The binder covered a stretch of β-strands and neighboring loops on a DNA-binding protein from Enterobacterales. On this surface, a tryptophan and a methionine lay along an exposed strand, with a tyrosine, a valine and several positively charged side chains nearby. Structures and binding outcomes alike came from calculation, and none was measured.

Target sequence: MANYGLFVKGKMLGARQRPKVNGQGYYNEIGVGLEIPDGFGGTKSDQVIIRVSQSLVNAGLMNQANSFVGKLVQIPVYVRAWSMEGRDGVTYNLSNDAAITEIKG

Starting sequence of the 91-residue minibinder: HDDDDDDEAFSELKSEILFYLKLFGSDEIKFKISSGGPIEVKLSKDKDAGTFSIYLYENGEWRKITDKEALAAIIEEVIDALDAALDALFQ

Co-folded model of the target and the binder:
């Protein structure tokens, strides 16, 4: 499944850490920039946040993402749905056998 | 220098469960996750020592996870789901 699935294609924005709500540890994230038609012949910016597991952080994927800032990349992801206490959502997650690939053009 | 990520993950899960239980005033949390199929999970505060138990819903029953390998197999998905839910609650 991780080898066959979804990819996010866009401009690498880099990696970041955000403090967790409970004050212990960080969300590890990669940002990918998108350009979406604005309906007037131009585009507007958007972004996708991709979560990075600790094992992938330890494997150097945050540093790899930062080395691609500004480049067009293709990033393999998987989607996790969650449902709790009357709320639901999805996360985009960097695939465990991932390689971030620069795309020419 | 090798890190012991399993110990940190268990400590992180305990902290998040205690925080969440305090926020909602509840002795247990039930939630669903889906990354390879639906998984129903129940986290329940033990009466003793400020600990908790993790249950999976299987075959119409809540089954307590007591096997260390089974716990390790699911713990990262549970933490990720709780992290995402907490993040969304405090947007």
């Amino acid at each position: 499944m991780a080898n066959y699935g979804l990819f996010v294609k866009g401009k690498m924005l880099g990696a970041r850490q955000r403090p967790k709500v409970n004050g212990q540890g960080y969300y590890n994230e990669i940002g990918v920039g998108l350009e979406i038609p604005d309906g007037f012949g131009g585009t507007k910016s958007d972004q996708v946040i991709i979560r990075v597991s600790q094992s992938l952080v330890n494997a150097g994927l945050m540093n790899q993402a930062n080395s691609f800032v500004g480049k067009l990349v293709q990033i393999p992801v998987y989607v996790r749905a969650w449902s709790m206490e009357g709320r639901d959502g999805v996360t985009y997650n960097l695939s465990n056998d991932a390689a971030i690939t620069e795309i020419k053009g | 220098h090798d890190d012991d990520d399993d110990d940190e993950a268990f400590s992180e899960l305990k902290s998040e469960i205690l925080f969440y239980l305090k926020l909602f005033g509840s002795d247990e949390i039930k939630f669903k996750i889906s990354s390879g199929g639906p998984i129903e999970v129940k986290l329940s505060k033990d009466k003793d020592a400020g600990t908790f138990s993790i249950y999976l819903y299987e075959n119409g029953e809540w089954r307590k996870i007591t096997d260390k390998e089974a716990l390790a197999a699911i713990i990262e998905e549970v933490i990720d789901a709780l992290d995402a839910a907490l993040d969304a609650l405090f947007q």

In the starting model, the binder's first strand paired with the target, K32 and S34 making backbone hydrogen bonds to target S83 and A81. Its second helix lay across target W82 and M84 and offered acidic side chains to target R18, K20, R51 and R80, while its first helix met the loop around target N22. Every mutation was made in the binder, and each mutant was compared with the parent, the best design up to that point.

The first mutant was D5I/F19H/K30N/D83Y. Loop residue D5 had no stable contact, F19 rested on target N22, and K30 grazed target M84. D83, in the second helix, lay against target Y27 and formed salt bridges with target K20 and R51. The combination was predicted to weaken binding. No reliable bound arrangement emerged, so there were no new contacts to inspect. Losing a carboxylate between positive charges was a plausible cause, although the other mutations could have contributed.

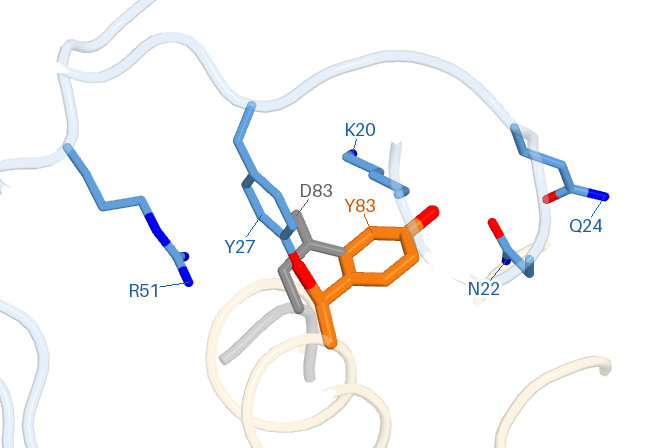
D83Y with target K20, N22, Q24, Y27 and R51, showing the old side chain in gray, the new one in orange and target residues in blue. The close-ups each come from a single predicted structure, whose polar contacts are dashed; a bond that most other predictions lack is treated as absent in the text.

Y20I/A85G changed a first-helix tyrosine with no lasting contact and a second-helix alanine lying on target W82 and M84. Predicted binding was essentially unchanged, and the parent was kept. G85 only brushed those residues, but I20 now reached target M84, so a gain in nonpolar contact may have offset a loss.

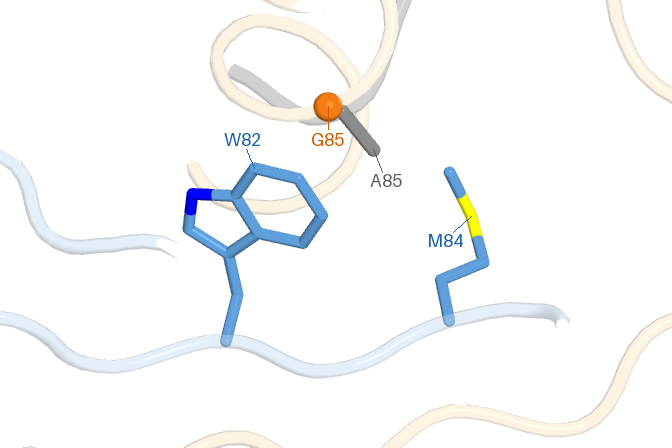
A85G beside target W82 and M84.

I17V/A85D replaced the same alanine, along with a first-helix isoleucine that had no regular contact with the target. The calculation favored this mutant, which became the parent. V17 remained uninvolved, while D85 kept the contacts with target W82 and M84 and added a salt bridge to target R87. That extra reach was the likelier explanation, though the mutations were not tested separately.

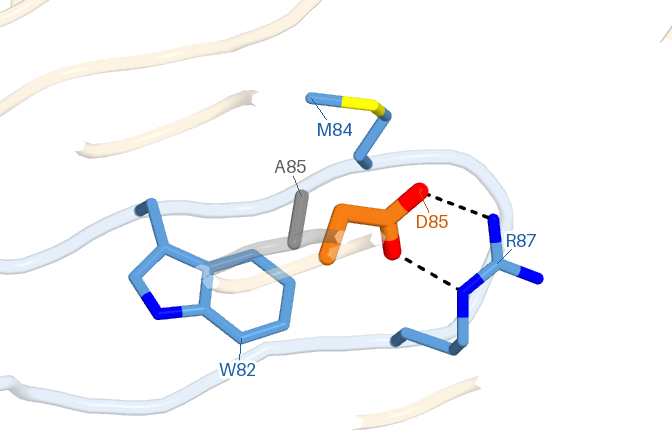
A85D with target W82, M84 and R87.

In the parent of E16R/S34A/D80E/D83E, binder E16 hydrogen-bonded to target N22 and S34 to the backbone of target A81. D80 formed salt bridges with target R51 and R80, and D83 with target K20 and R51. The mutations were predicted to weaken binding severely, and the binder could not be placed with certainty. Glutamate preserves aspartate's charge but carries it one carbon farther out, which may have spoiled the pairing. The charge reversal at 16 and the lost hydroxyl at 34 were also suspects.

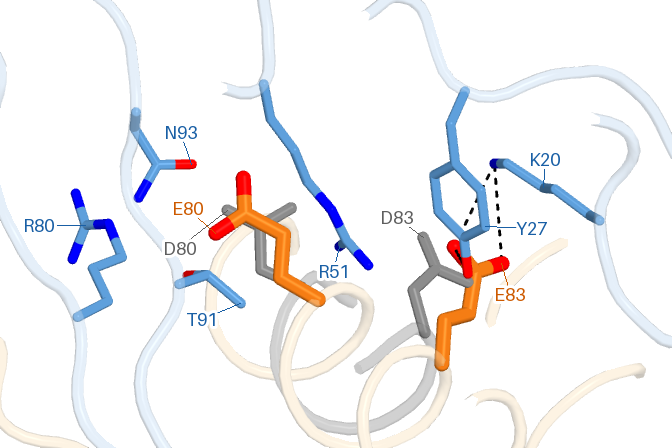
D83E and D80E among target K20, Y27, R51, R80, T91 and N93.

E77F/D80E altered neighboring turns of the second helix, where both original residues formed salt bridges with target R80 and D80 also engaged target R51. It was strongly disfavored by the calculation, which again found no dependable complex. D80E was common to this mutant and the previous one, suggesting that side-chain length mattered there, but the bulky F77 could also have been responsible.

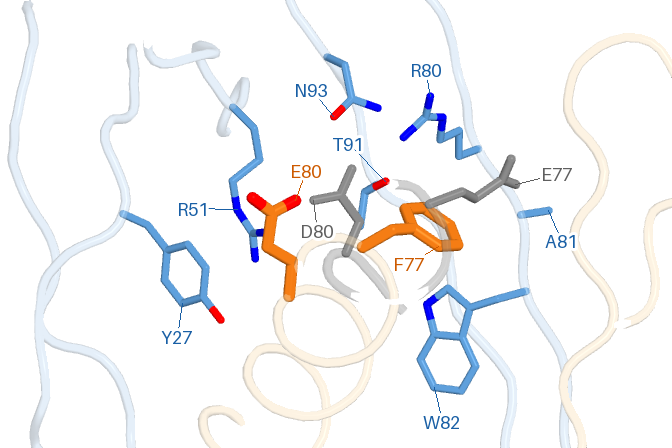
D80E and E77F near target Y27, R51, R80, A81 and W82.

F31L/K32R/A88Q/L89M involved the strand and the end of the second helix. F31 touched target M84, K32 paired with the backbone of target S83, A88 skimmed target W82, and L89 leaned on target R87. Together the mutations were predicted to strengthen binding, and all were carried forward. L31, R32 and M89 kept their predecessors' contacts, while Q88 settled against target W82 and hydrogen-bonded to the backbone of target D88. Glutamine's length and amide group seemed to suit the site, though its share of the gain was unknown.

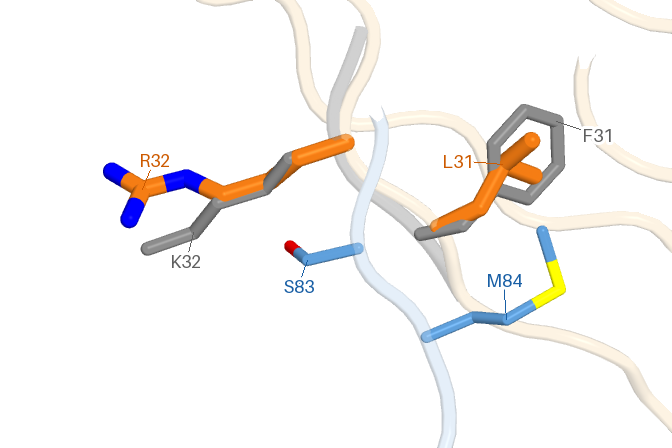
K32R and F31L alongside target S83 and M84.

F19L/Q88E exchanged that glutamine, with its hold on target W82 and D88, and the phenylalanine that now covered target V21 and N22. The calculation disfavored the pair. E88 still touched target W82 but lost the hydrogen bond, and L19 retained only target N22. Glutamate cannot donate a hydrogen bond as an amide does, and leucine offers less surface than phenylalanine, so either could have accounted for the decline.

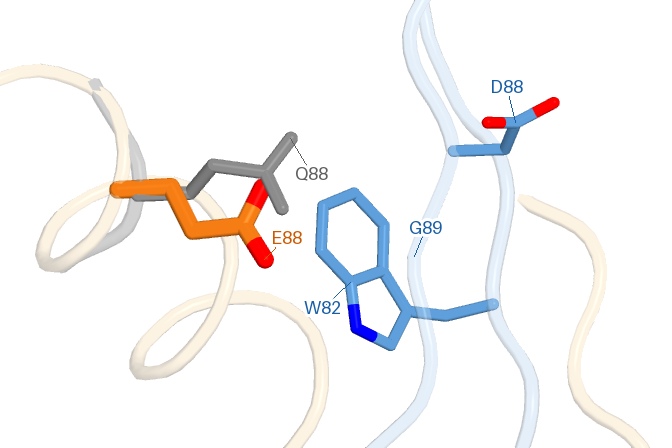
Q88E with target W82, D88 and G89.

S35T/A84D changed a loop serine with no persistent contact and a second-helix alanine set against target W82. Binding was predicted to weaken. T35 made glancing contact with target R80, and D84 gained a salt bridge to target R51, but binder Y20 lost the contacts it had acquired with target M84 and R87. The new ion pair may not have repaid the cost of holding a charge beside the tryptophan.

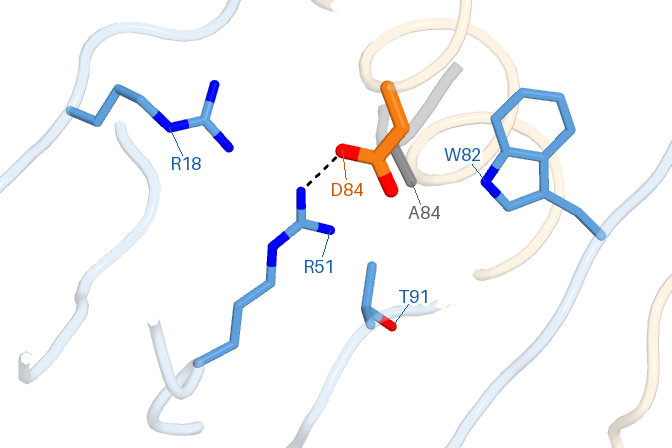
A84D among target R18, R51, W82 and T91.

A84L/D87K replaced that alanine on target W82 and an aspartate that formed salt bridges with target R18 and R51, close to the negative target E29. A large loss of binding was predicted. L84 extended to target T91, while K87 gave up the salt bridges and brought a positive charge next to target R18. Repulsion was a likely cause, possibly compounded by crowding at 84.

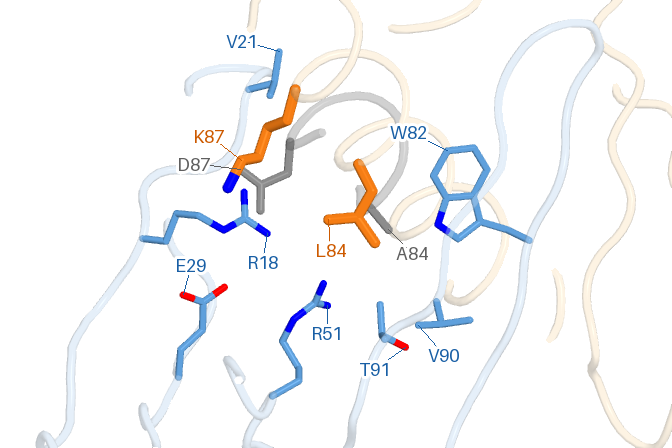
D87K and A84L near target R18, E29, R51, W82 and T91.

D85W/M89Y put aromatic rings in place of the aspartate spanning target W82, M84 and R87 and the methionine resting on target R87. This mutant was disfavored by the calculation. W85 touched the same residues plus target E85, and Y89 stayed on target R87, but the salt bridge vanished, as did several first-helix contacts. The large rings may have been accommodated at the expense of the fit elsewhere.

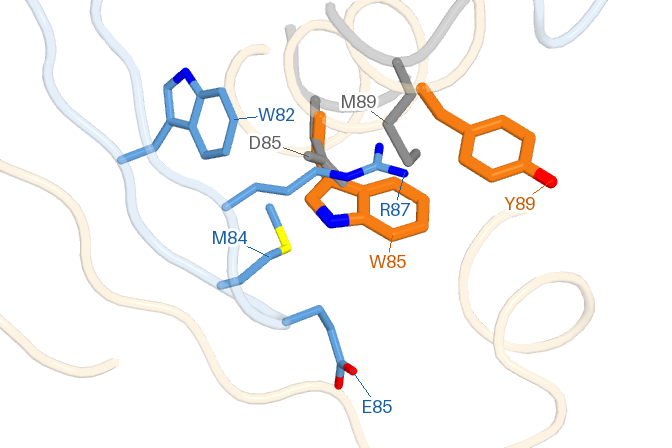
D85W and M89Y with target W82, M84, E85 and R87.

L31M/D85V/Q88V/M89Q altered the leucine on target M84, the aspartate and methionine contacting target R87, and the glutamine bonded to the backbone of target D88. The set was predicted to weaken binding. M31 and both valines kept their nonpolar contacts, but V85 no longer reached target R87, V88 lacked the hydrogen bond, and Q89 scarcely met the arginine. A looser grip on this end of the target strand probably explained the result.

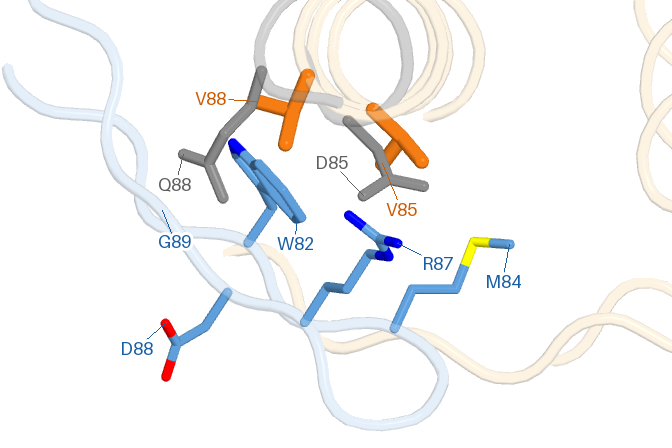
D85V and Q88V near target W82, M84, R87 and D88.

Y20K/D85P removed a tyrosine and an aspartate that both touched target M84 and made polar contacts with target R87. The calculation disfavored the change. The binder shifted, its K20 found no stable partner, and P85 retained only target W82. Proline lacks the backbone NH that a helix needs and may have distorted this segment.

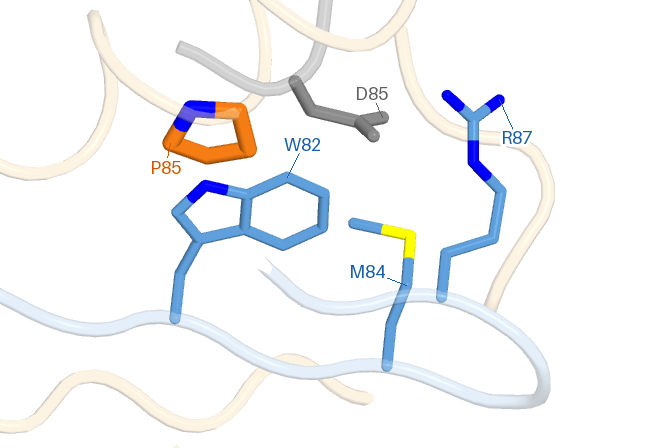
D85P beside target W82, M84 and R87.

D85I/L86F changed the aspartate paired with target R87 and the adjacent leucine, which touched target V21. Weaker binding was predicted. F86 remained on the valine, and I85 covered target W82 and M84 without reaching target R87. Like valine, isoleucine branches close to the backbone and is a modest helix former, so it may have been poor compensation for the salt bridge.

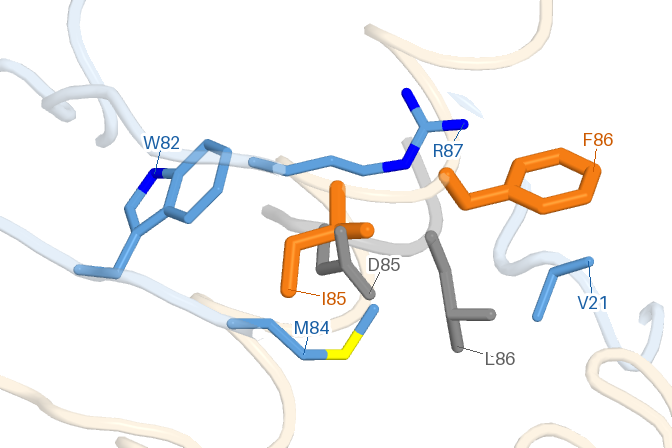
D85I and L86F with target V21, W82, M84 and R87.

D85M/D87M replaced the second-helix aspartates that formed salt bridges with target R87 and with target R18 and R51, respectively. The mutant was predicted to strengthen binding and became the parent. M85 lay across target W82, M84 and R87, while M87 rested against target R18 and V21 and removed a negative charge near target E29. Flexible, unbranched methionine can follow the flank of an arginine, and such packing may have been worth more than exposed salt bridges, which compete with water.

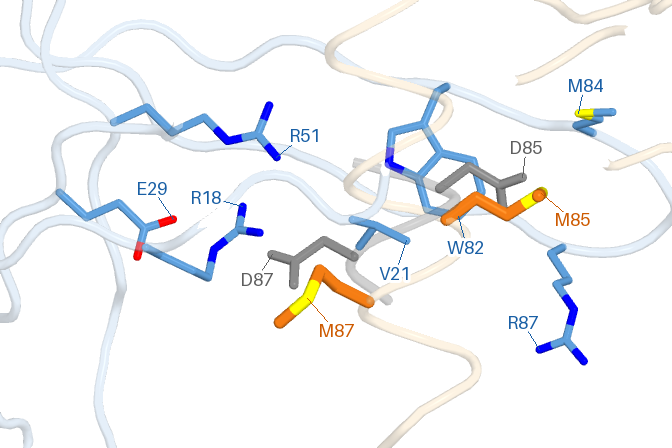
D85M and D87M among target R18, V21, E29, R51, W82, M84 and R87.

L31M/E77K changed the strand leucine on target M84 and the glutamate salt-bridged to target R80. It was favored by the calculation, and both mutations were retained. M31 stayed on target M84, whereas K77 placed like charges together at target R80, which did not explain a gain. Small adjustments elsewhere may have helped, as binder I33 met target W82 and binder F19 and Y20 touched target V21.

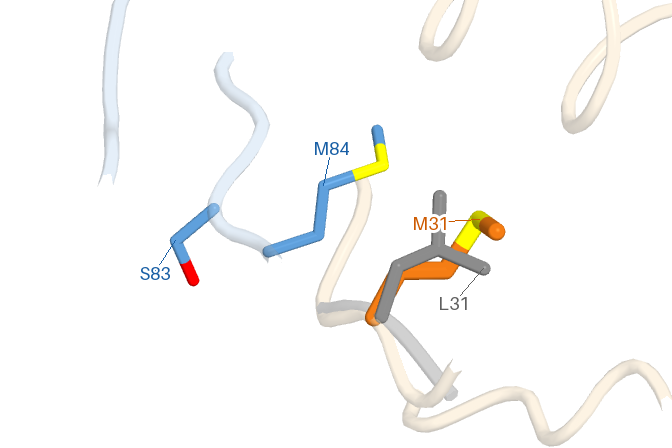
L31M next to target S83 and M84.

M85A/M87E replaced the methionine spanning target W82, M84, E85 and R87 and the one lying on target R18. The pair was predicted to weaken binding sharply. A85 kept only target W82 and M84, while E87 formed a salt bridge with target R18. That bridge apparently could not make up for the lost methionine packing.

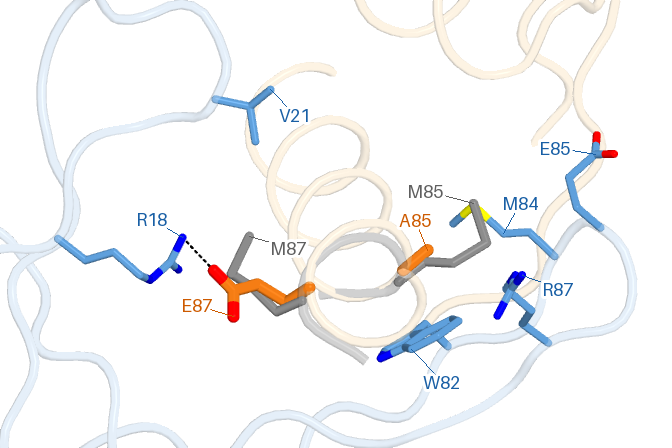
M85A and M87E with target R18, V21, W82, M84, E85 and R87.

Y20Q/M87E changed the tyrosine on target V21 and the methionine on target R18. The calculation strongly disfavored it. Q20 had no lasting contact, and E87 formed salt bridges with target R18 and R51 but sat near target E29. Since this large loss occurred with M85 intact, suspicion fell on the M87E shared with the previous mutant, although it was never tested alone.

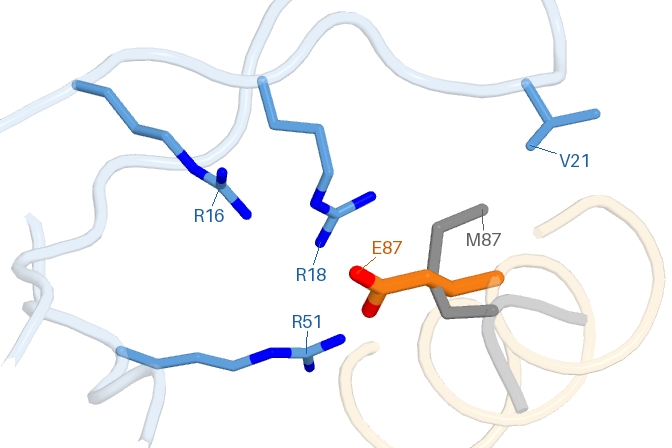
M87E near target R16, R18, V21 and R51.

The best design overall was therefore the L31M/E77K mutant, which differed from the start by I17V/F31M/K32R/E77K/A85M/D87M/A88Q/L89M. Its interface was modelled with confidence, and its predicted binding was far stronger than that of the starting design.

Final sequence: HDDDDDDEAFSELKSEVLFYLKLFGSDEIKMRISSGGPIEVKLSKDKDAGTFSIYLYENGEWRKITDKEALAAIIEKVIDALDAMLMQMFQ

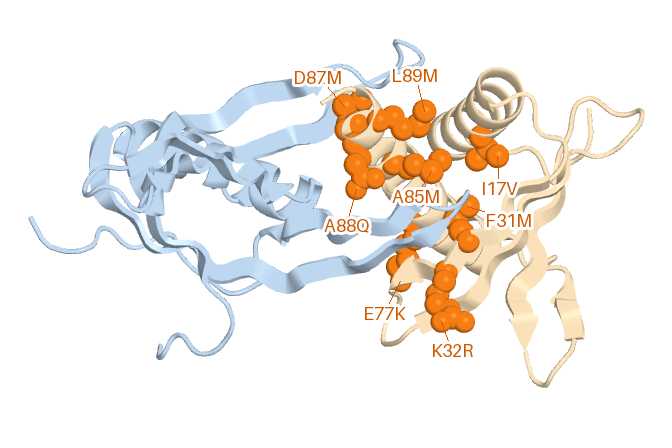
The final complex, with the target in pale blue, the binder in pale orange and side chains that differ from the start as orange spheres.

The predictions favored a binder that paired its backbone at 32 and 34 with target S83 and A81 and enclosed target W82 and M84 in nonpolar side chains, including M31, I33, L82 and a small alanine at 84. They favored a flexible methionine at binder 85, reaching to target R87, with aspartate also serviceable there, and another methionine at 87 against target R18. Binder Q88 supplied an amide for the backbone of target D88, M89 covered target R87, and F19, Y20 and L86 met target V21. Short aspartates at binder 80 and 83 suited the region around target Y27 and R51.

Because mutations always came in groups, these preferences remained inferences. The calculations argued against lengthening the aspartates at binder 80 and 83, enlarging 84, placing tryptophan, proline or β-branched residues at 85, putting lysine or glutamate at 87, and giving up the amide at 88. Despite the target's many arginines, they favored close, flexible packing at the end of the second helix over simply adding salt bridges.